Client: One helix of this target carries a lysine that meets two aspartates and an asparagine of the starting nanobody. The target is a trigger factor C-terminal domain-containing protein from the Parcubacteria group.

Target sequence: MAEFKIEEPKFNPQQIEEISQRAQELIGNTVESPQKREVLKEVIREKIQTAYLPKVNPQQQEEEIPAKFSQIKNLPEEKKVDALVKIAIQDSIADAVKNAQKLGPYYIDALHDALVDEFLNILIQQKKI

Starting nanobody: QVQLVESGGGLVQPGGSLRLSCAASGFTSSISLMGWYRQAPGKQRELVARFLLFFFARYADSVKGRFTISGDNAKNTVYLQMNSLKPEDTAVYYCNADSGVSPDSDEYEDYWGQGTQVTVSS

A model of the two together, with the target as the first chain:
């Protein structure tokens, strides 16, 4: 009989470091600032906006179907958001945004809101904020 | 082969507490998301609480501060501690487990338990 196994968390360490460095720049190196959540809101917005902006060849982004999109497209709303968050944390925010753009602007907003709390918790756990 | 079995439901007075358990067995792949949903008679199923990767829990606004999701990997069990129960919490509570969508796998797996009744009545 197969054993039950809950997947261990996987984080993209380069992305964690980028977010941490940008947050510290905005905080001015005051880690006890009551503004940490608001700063992270701005950092996550920047990362999403950068991934969302058209490139020189925006046709490639719009015509490509992300490999997992058909699985995401048909999920209930709350599971779509969870799938996007998992991609953002384990792969990259850019990959999650590609999927969210095809789902619609509601999912961009939902992704931003969810990632602020997720990355805040990750950064606190890793002592990087 | 996969089974999720809920237990711990029952009848309780307003303000009371219950602890639900979901025992999991038979998985052949990794599961990354687990949680609880509920469905009251005549209503759509709604999210109550979910783990993302066991580090981060999400809660419906209506249960924040009152309900806590937790897990025990050694027992393959997920719990929902429900405090300060209200009549509007009356519902069948379902355990859910899914693989999420992963870059490492093409398969999406989604499993549900049979449900356990929680009734909050004065």
């Amino acid at each position: 009989m197969a054993e039950f196994k809950i997947e261990e968390p996987k984080f993209n360490p380069q992305q964690i470091e980028e977010i941490s460095q940008r947050a510290q720049e905005l905080i001015g190196n005051t880690v006890e600032s009551p503004q940490k959540r608001e700063v992270l809101k701005e950092v996550i917005r920047e990362k999403i906006q950068t991934a969302y902006l058209p490139k020189v060849n925006p046709q490639q982004q719009e015509e490509e179907i992300p490999a997992k999109f058909s699985q995401i497209k048909n999920l209930p709303e709350e599971k779509k958001v969870d799938a996007l968050v998992k991609i953002a944390i384990q792969d990259s925010i850019a990959d999650a945004v590609k999927n969210a753009q095809k789902l619609g602007p509601y999912y961009i907003d939902a992704l931003h809101d969810a990632l602020v709390d997720e990355f805040l918790n990750i950064l606190i756990q890793q002592k990087k904020i | 082969q996969v089974q999720l079995v809920e237990s711990g439901g029952g009848l309780v007075q307003p303000g009371g507490s219950l602890r639900l358990s979901c025992a999991a067995s038979g998985f052949t792949s990794s599961i990354s998301l687990m949680g609880w949903y509920r469905q009251a008679p005549g209503k759509q199923r709604e999210l109550v609480a979910r783990f993302l990767l066991f580090f981060f829990a999400r809660y419906a606004d209506s249960v924040k501060g009152r309900f806590t999701i937790s897990g025990d990997n050694a027992k393959n069990t997920v719990y929902l501690q429900m405090n300060s129960l209200k009549p509007e919490d009356t519902a069948v509570y379902y355990c859910n487990a899914d693989s999420g969508v992963s870059p490492d796998s093409d398969e999406y797996e989604d499993y549900w338990g049979q449900g356990t009744q929680v009734t909050v009545s004065s």

Consultant: That is target Lys79, counting sequentially along each chain rather than by an antibody scheme. The binder's CDR3 loop covers that area, CDR2 lays aromatic rings against a largely nonpolar patch, and CDR1 pairs with the target's N-terminal backbone. All structures and outcomes here are computed, with no binder made or measured.

Client: The first trial combines R58D and D106Q. Binder Arg58 forms a salt bridge with target Asp82, and binder Asp106 forms one with target Lys68 while hydrogen-bonding to Gln71. What happens?

Consultant: Predicted affinity is far lower, so the starting design remains the running best. The model cannot place the variant reliably. Losing two charge pairs and putting an acid near target Asp82 could both contribute.

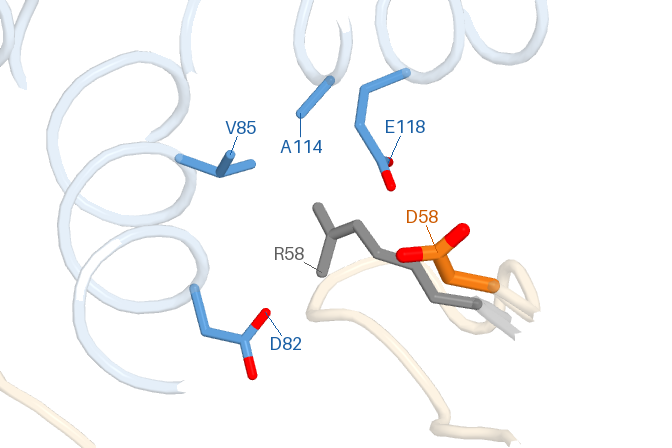
R58D near target Asp82 and Glu118, with the old side chain gray, the new one orange and target residues blue. These views use one predicted model apiece and draw its polar contacts as dashes; the discussion ignores those that don't recur across predictions.

Client: What about G100L, where the binder's CDR3 glycine has no consistent contact?

Consultant: Computed binding goes up, and G100L is carried forward. The leucine rests against target Leu75, Lys79, Asp82 and Ala83, and the binder shifts, giving up contacts with target Phe4. It probably fills empty space, since even charged side chains offer carbon stems for packing.

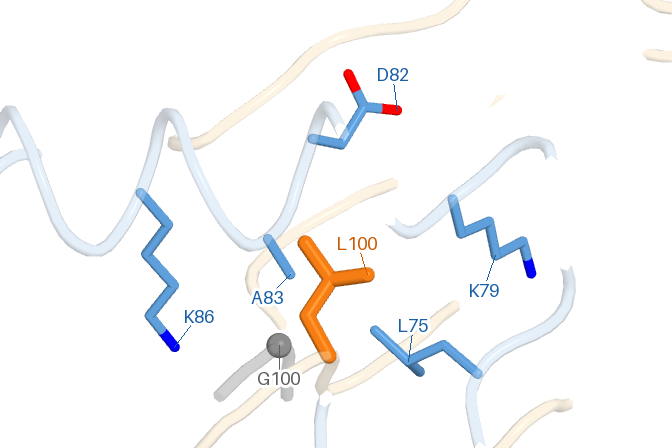
G100L among target Leu75, Lys79, Asp82 and Ala83.

Client: Next come L52G and F55Y. Binder Leu52 touches target Asp82 and Val85, while binder Phe55 touches target Pro9, Phe11, Ile122 and Gln125.

Consultant: The pair scores below the running best. The pose moves, the glycine makes no lasting contact, and the tyrosine keeps all its partners except Pro9. Removing the leucine may leave a cavity, though the changes are not separated here.

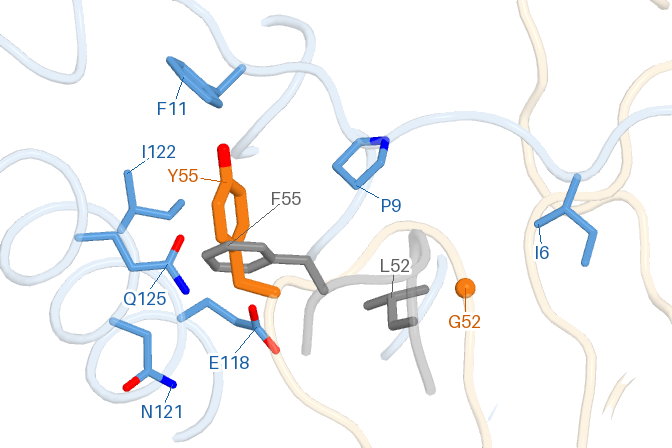
L52G and F55Y with target Pro9, Phe11, Ile122 and Gln125.

Client: And I31K with F54P? Binder Ile31 shares a backbone hydrogen bond with target Glu7, and binder Phe54 leans on target Ile6.

Consultant: They are strongly disfavored by the calculation. In a shifted pose, the lysine touches Glu7 without the backbone bond, the proline meets target Pro9, and binder Ser32 loses target Lys86. Proline restricts backbone shape and may distort CDR2, but either change could be responsible.

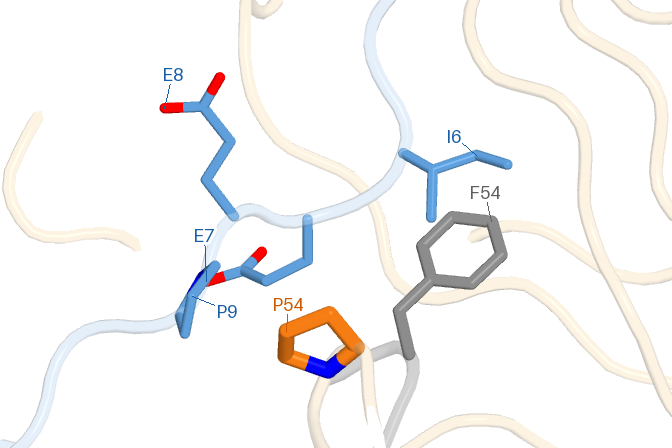
F54P beside target Ile6 and Pro9.

Client: How about L52T and F55M? The leucine sits on target Asp82 and Val85, the ring on the patch around target Phe11.

Consultant: Computed binding drops sharply. The binder repositions, the threonine hydrogen-bonds to target Glu118, and the methionine finds no stable partner. A polar bond apparently cannot replace the packing lost at both positions.

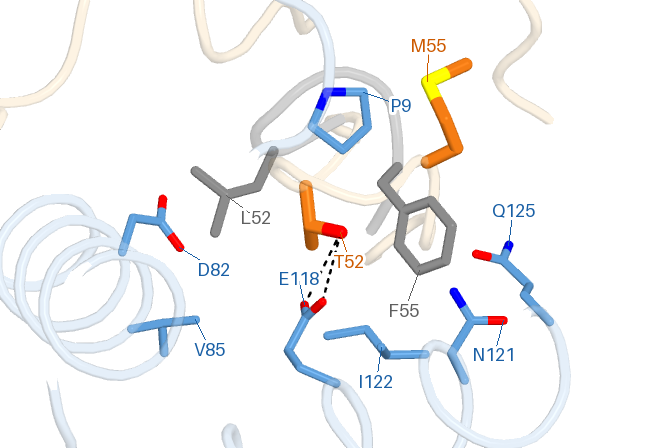
L52T and F55M with target Pro9, Asp82, Val85 and Glu118.

Client: Take I31Y and F56L. Binder Ile31 pairs with the backbone of target Glu7, and binder Phe56 covers target Ile89, Glu118 and Ile122.

Consultant: By the model, this variant is less likely to bind. The tyrosine lies against Glu7 but loses the backbone bond, and the leucine reaches only Ile122. Either loss could explain it.

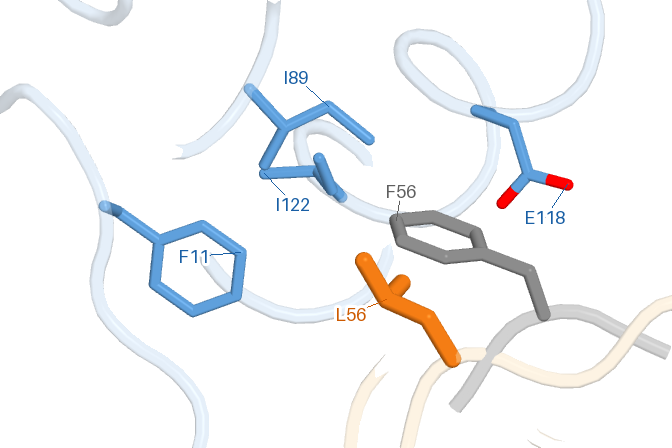
F56L near target Ile89, Glu118 and Ile122.

Client: What do S32N and F56S do? Binder Ser32 hydrogen-bonds to target Glu7 and Lys86, and binder Phe56 spans those two target isoleucines and Glu118.

Consultant: They score below the running best. The asparagine bonds to Glu7 but merely touches Lys86, while the new serine bonds to Glu118 and leaves both isoleucines. Uncovering that greasy surface is a plausible cost.

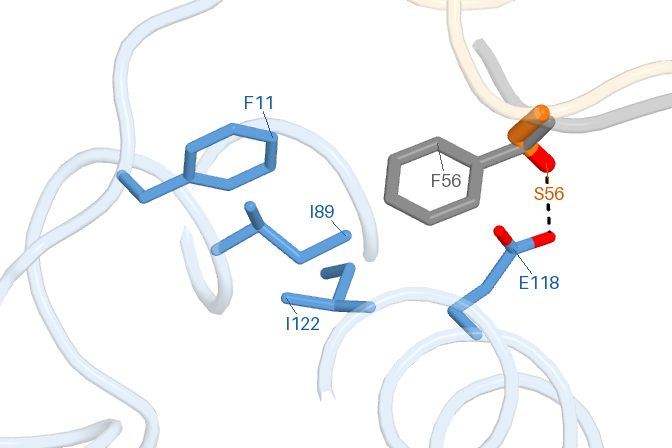
F56S with target Ile89, Glu118 and Ile122.

Client: And S32Q with F56H, replacing the same hydrogen-bonding serine and the same ring over the isoleucines?

Consultant: Predicted affinity is much lower. The pose changes, the glutamine touches target Lys86 with neither hydrogen bond, and the histidine moves to target Asp117. A smaller, polar ring may suit the isoleucines poorly, although the glutamine could share the blame.

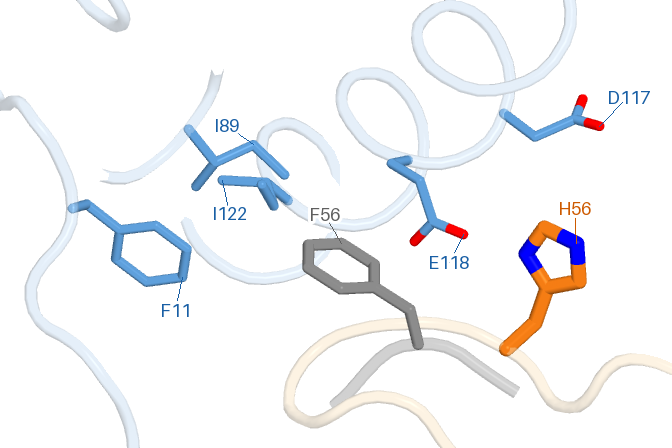
F56H with target Ile89, Asp117 and Ile122.

Client: R50K comes alone. In the running best, binder Arg50 in CDR2 forms salt bridges with target Asp82 and Glu118.

Consultant: Computed binding is essentially unchanged, and arginine stays. The lysine keeps the Asp82 bridge and adds packing there, but loses Glu118. That second bridge seems dispensable, or the packing offsets it.

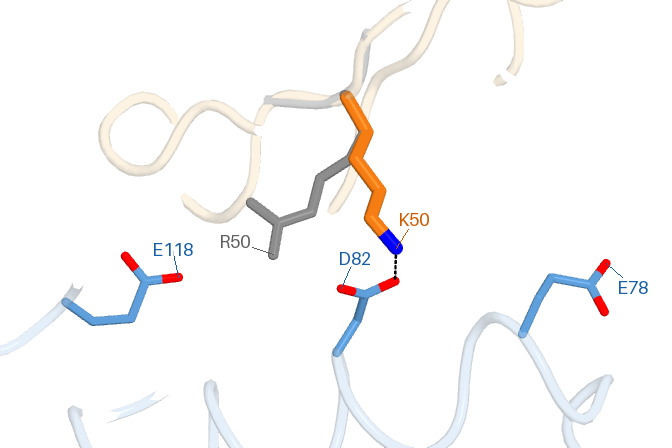
R50K near target Asp82 and Glu118.

Client: What of F27R and F56V? Binder Phe27 only grazes target Lys5, whereas binder Phe56 lies across target Ile89, Glu118 and Ile122.

Consultant: The calculation disfavors them. The arginine has no regular partner, and the valine touches target Glu118 and Asn121 but neither isoleucine. Each Phe56 replacement loses target Ile89, suggesting that the ring's reach matters, though each comes with another change.

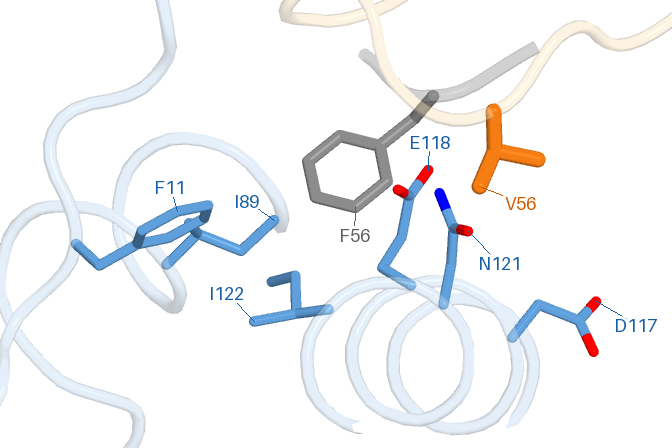
F56V with target Ile89, Glu118, Asn121 and Ile122.

Client: How does I31R fare, at the binder position whose backbone bonds to target Glu7?

Consultant: Predicted affinity is lower. The arginine rests on target Lys5, the backbone bond disappears, and in the altered pose binder Ser32 releases target Lys86. The lysine and tyrosine variants lose that backbone bond too, so the branched isoleucine may help hold CDR1 in a strand-like shape.

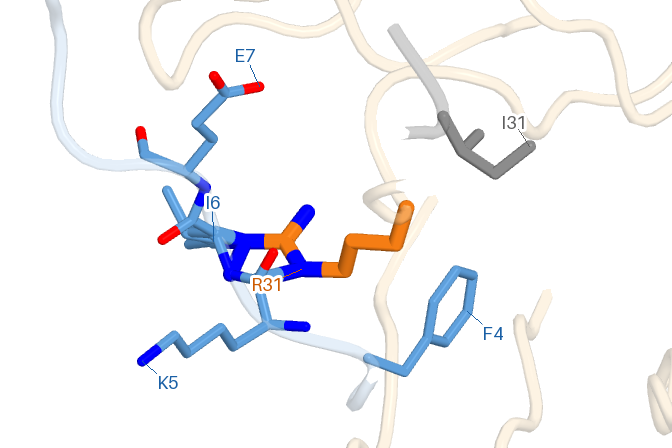
I31R alongside target Lys5 and Glu7.

Client: Now F55Y joins S102Q. Binder Phe55 contacts target Pro9, Phe11, Ile122 and Gln125, and binder Ser102 has a backbone hydrogen bond to target Gln71.

Consultant: This pair scores above the running best, and both are kept. The tyrosine preserves the ring's contacts and hydrogen-bonds to Gln125, while the glutamine retains Gln71 and bonds to target Glu7. Either addition may help. In hindsight, L52G looks the likelier liability in the earlier tyrosine trial.

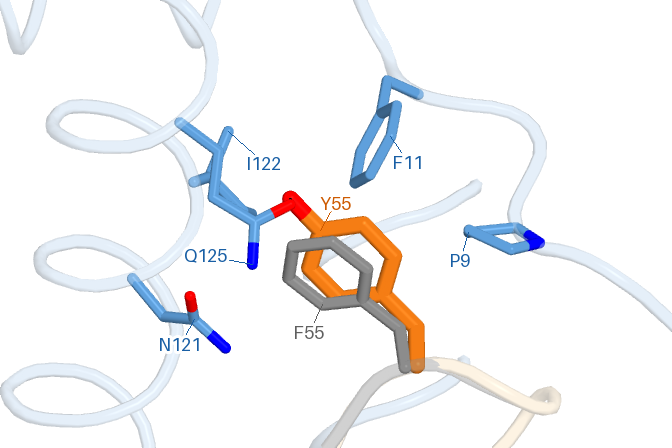
F55Y among target Pro9, Phe11, Ile122 and Gln125.

Client: What about F54N and Y108R? Binder Phe54 touches target Ile6, and binder Tyr108 sits against target Leu75 and Pro76.

Consultant: The calculation favors them, so both join the running best. The asparagine still touches Ile6. The arginine keeps Leu75 but loses Pro76 and approaches the like charge of target Lys79, so the local contacts do not explain the gain. It may come from binder Ser105 and Asp106, which regain a backbone hydrogen bond and a salt bridge, respectively, with target Lys68.

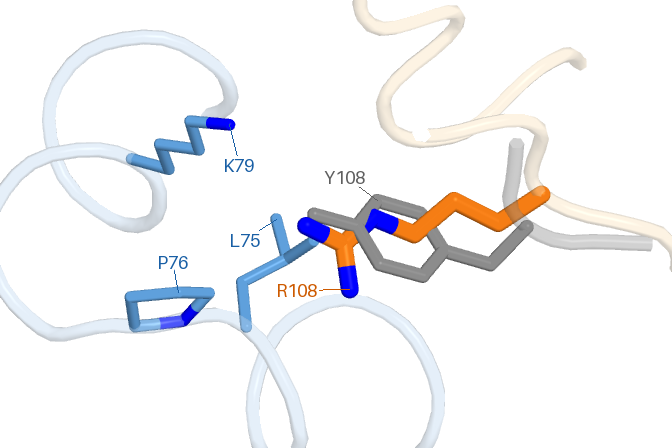
Y108R near target Leu75, Pro76 and Lys79.

Client: And T28I with D110E? Binder Thr28 has no persistent contact, while binder Asp110 forms a salt bridge with target Lys79.

Consultant: Computed binding goes down. The isoleucine reaches target Phe4 and the glutamate keeps the bridge, but CDR3 loses bonds to target Glu7 and Lys68. Those indirect losses may outweigh the added packing.

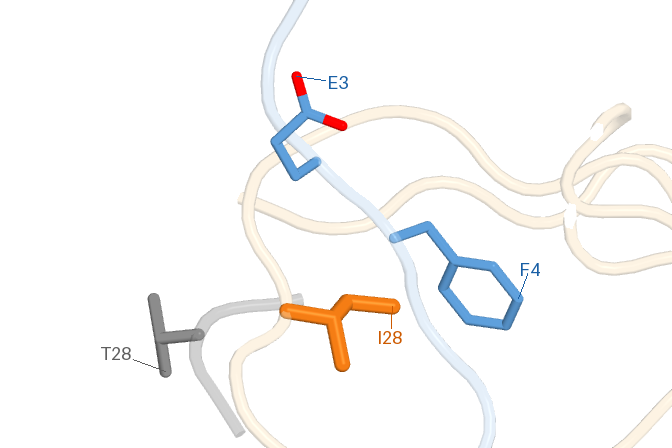
T28I beside target Glu3 and Phe4.

Client: What does T28I do by itself, replacing that unengaged CDR1 threonine?

Consultant: It also scores below the running best. The isoleucine just brushes target Ala2 and Glu3, and binder Leu33 leaves target Asp82. The contacts give no clear cause, but T28I is disfavored without D110E, whose own effect remains unknown.

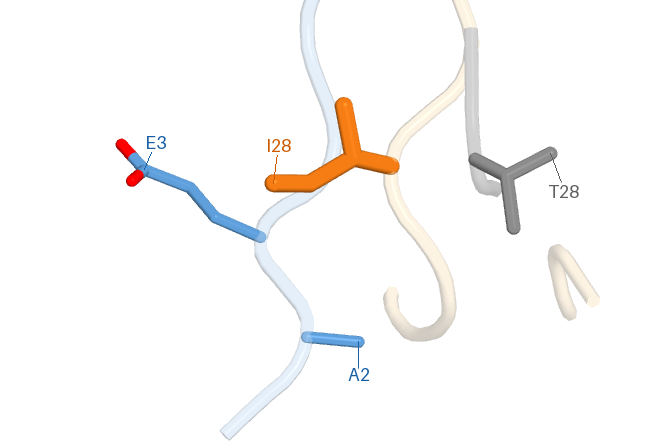
T28I near target Ala2 and Glu3, with the old binder laid onto the new pose.

Client: Which design comes out best overall?

Consultant: The one carrying F54N, F55Y, G100L, S102Q and Y108R. Its predicted affinity is far higher than the starting design's, and its interface is modelled with confidence.

Final nanobody: QVQLVESGGGLVQPGGSLRLSCAASGFTSSISLMGWYRQAPGKQRELVARFLLNYFARYADSVKGRFTISGDNAKNTVYLQMNSLKPEDTAVYYCNADSLVQPDSDEREDYWGQGTQVTVSS

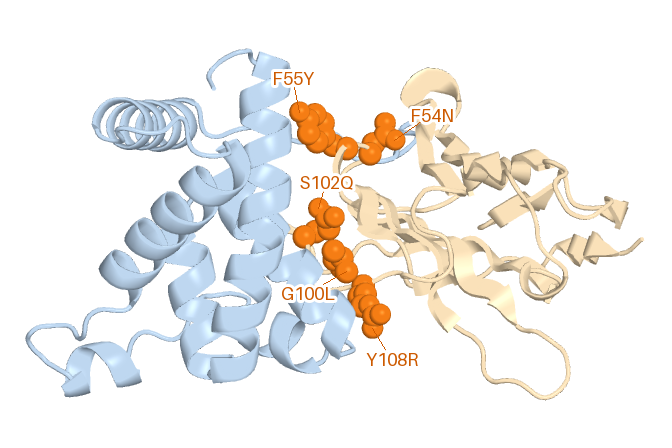
The final complex, with the target pale blue, the binder pale orange and side chains that differ from the start as orange spheres.

Client: So what does this target want from a binder?

Consultant: The predictions favor nonpolar packing bordered by matched charges. Binder Leu100, the only gain traced to a single change, fits against target Lys79 and Asp82. The favored CDR2 has leucine at 52 over target Val85, an aromatic ring at 55 against target Pro9 and Phe11, and phenylalanine at 56 spanning target Ile89 and Ile122.

Around these, binder Asn96, Asp98 and Asp110 meet target Lys79, binder Asp106 meets target Lys68, and either arginine or lysine at binder position 50 meets target Asp82. In CDR1, the predictions favor Ile31 for backbone pairing and a small Ser32 bonding to target Glu7 and Lys86.

They disfavor long or bulky replacements at binder position 31, isoleucine at 28, smaller residues at 52 or 56, losing the ring at 55, and removing the original charges at 58 and 106 together. Much of that rests on paired changes, so individual contributions remain uncertain.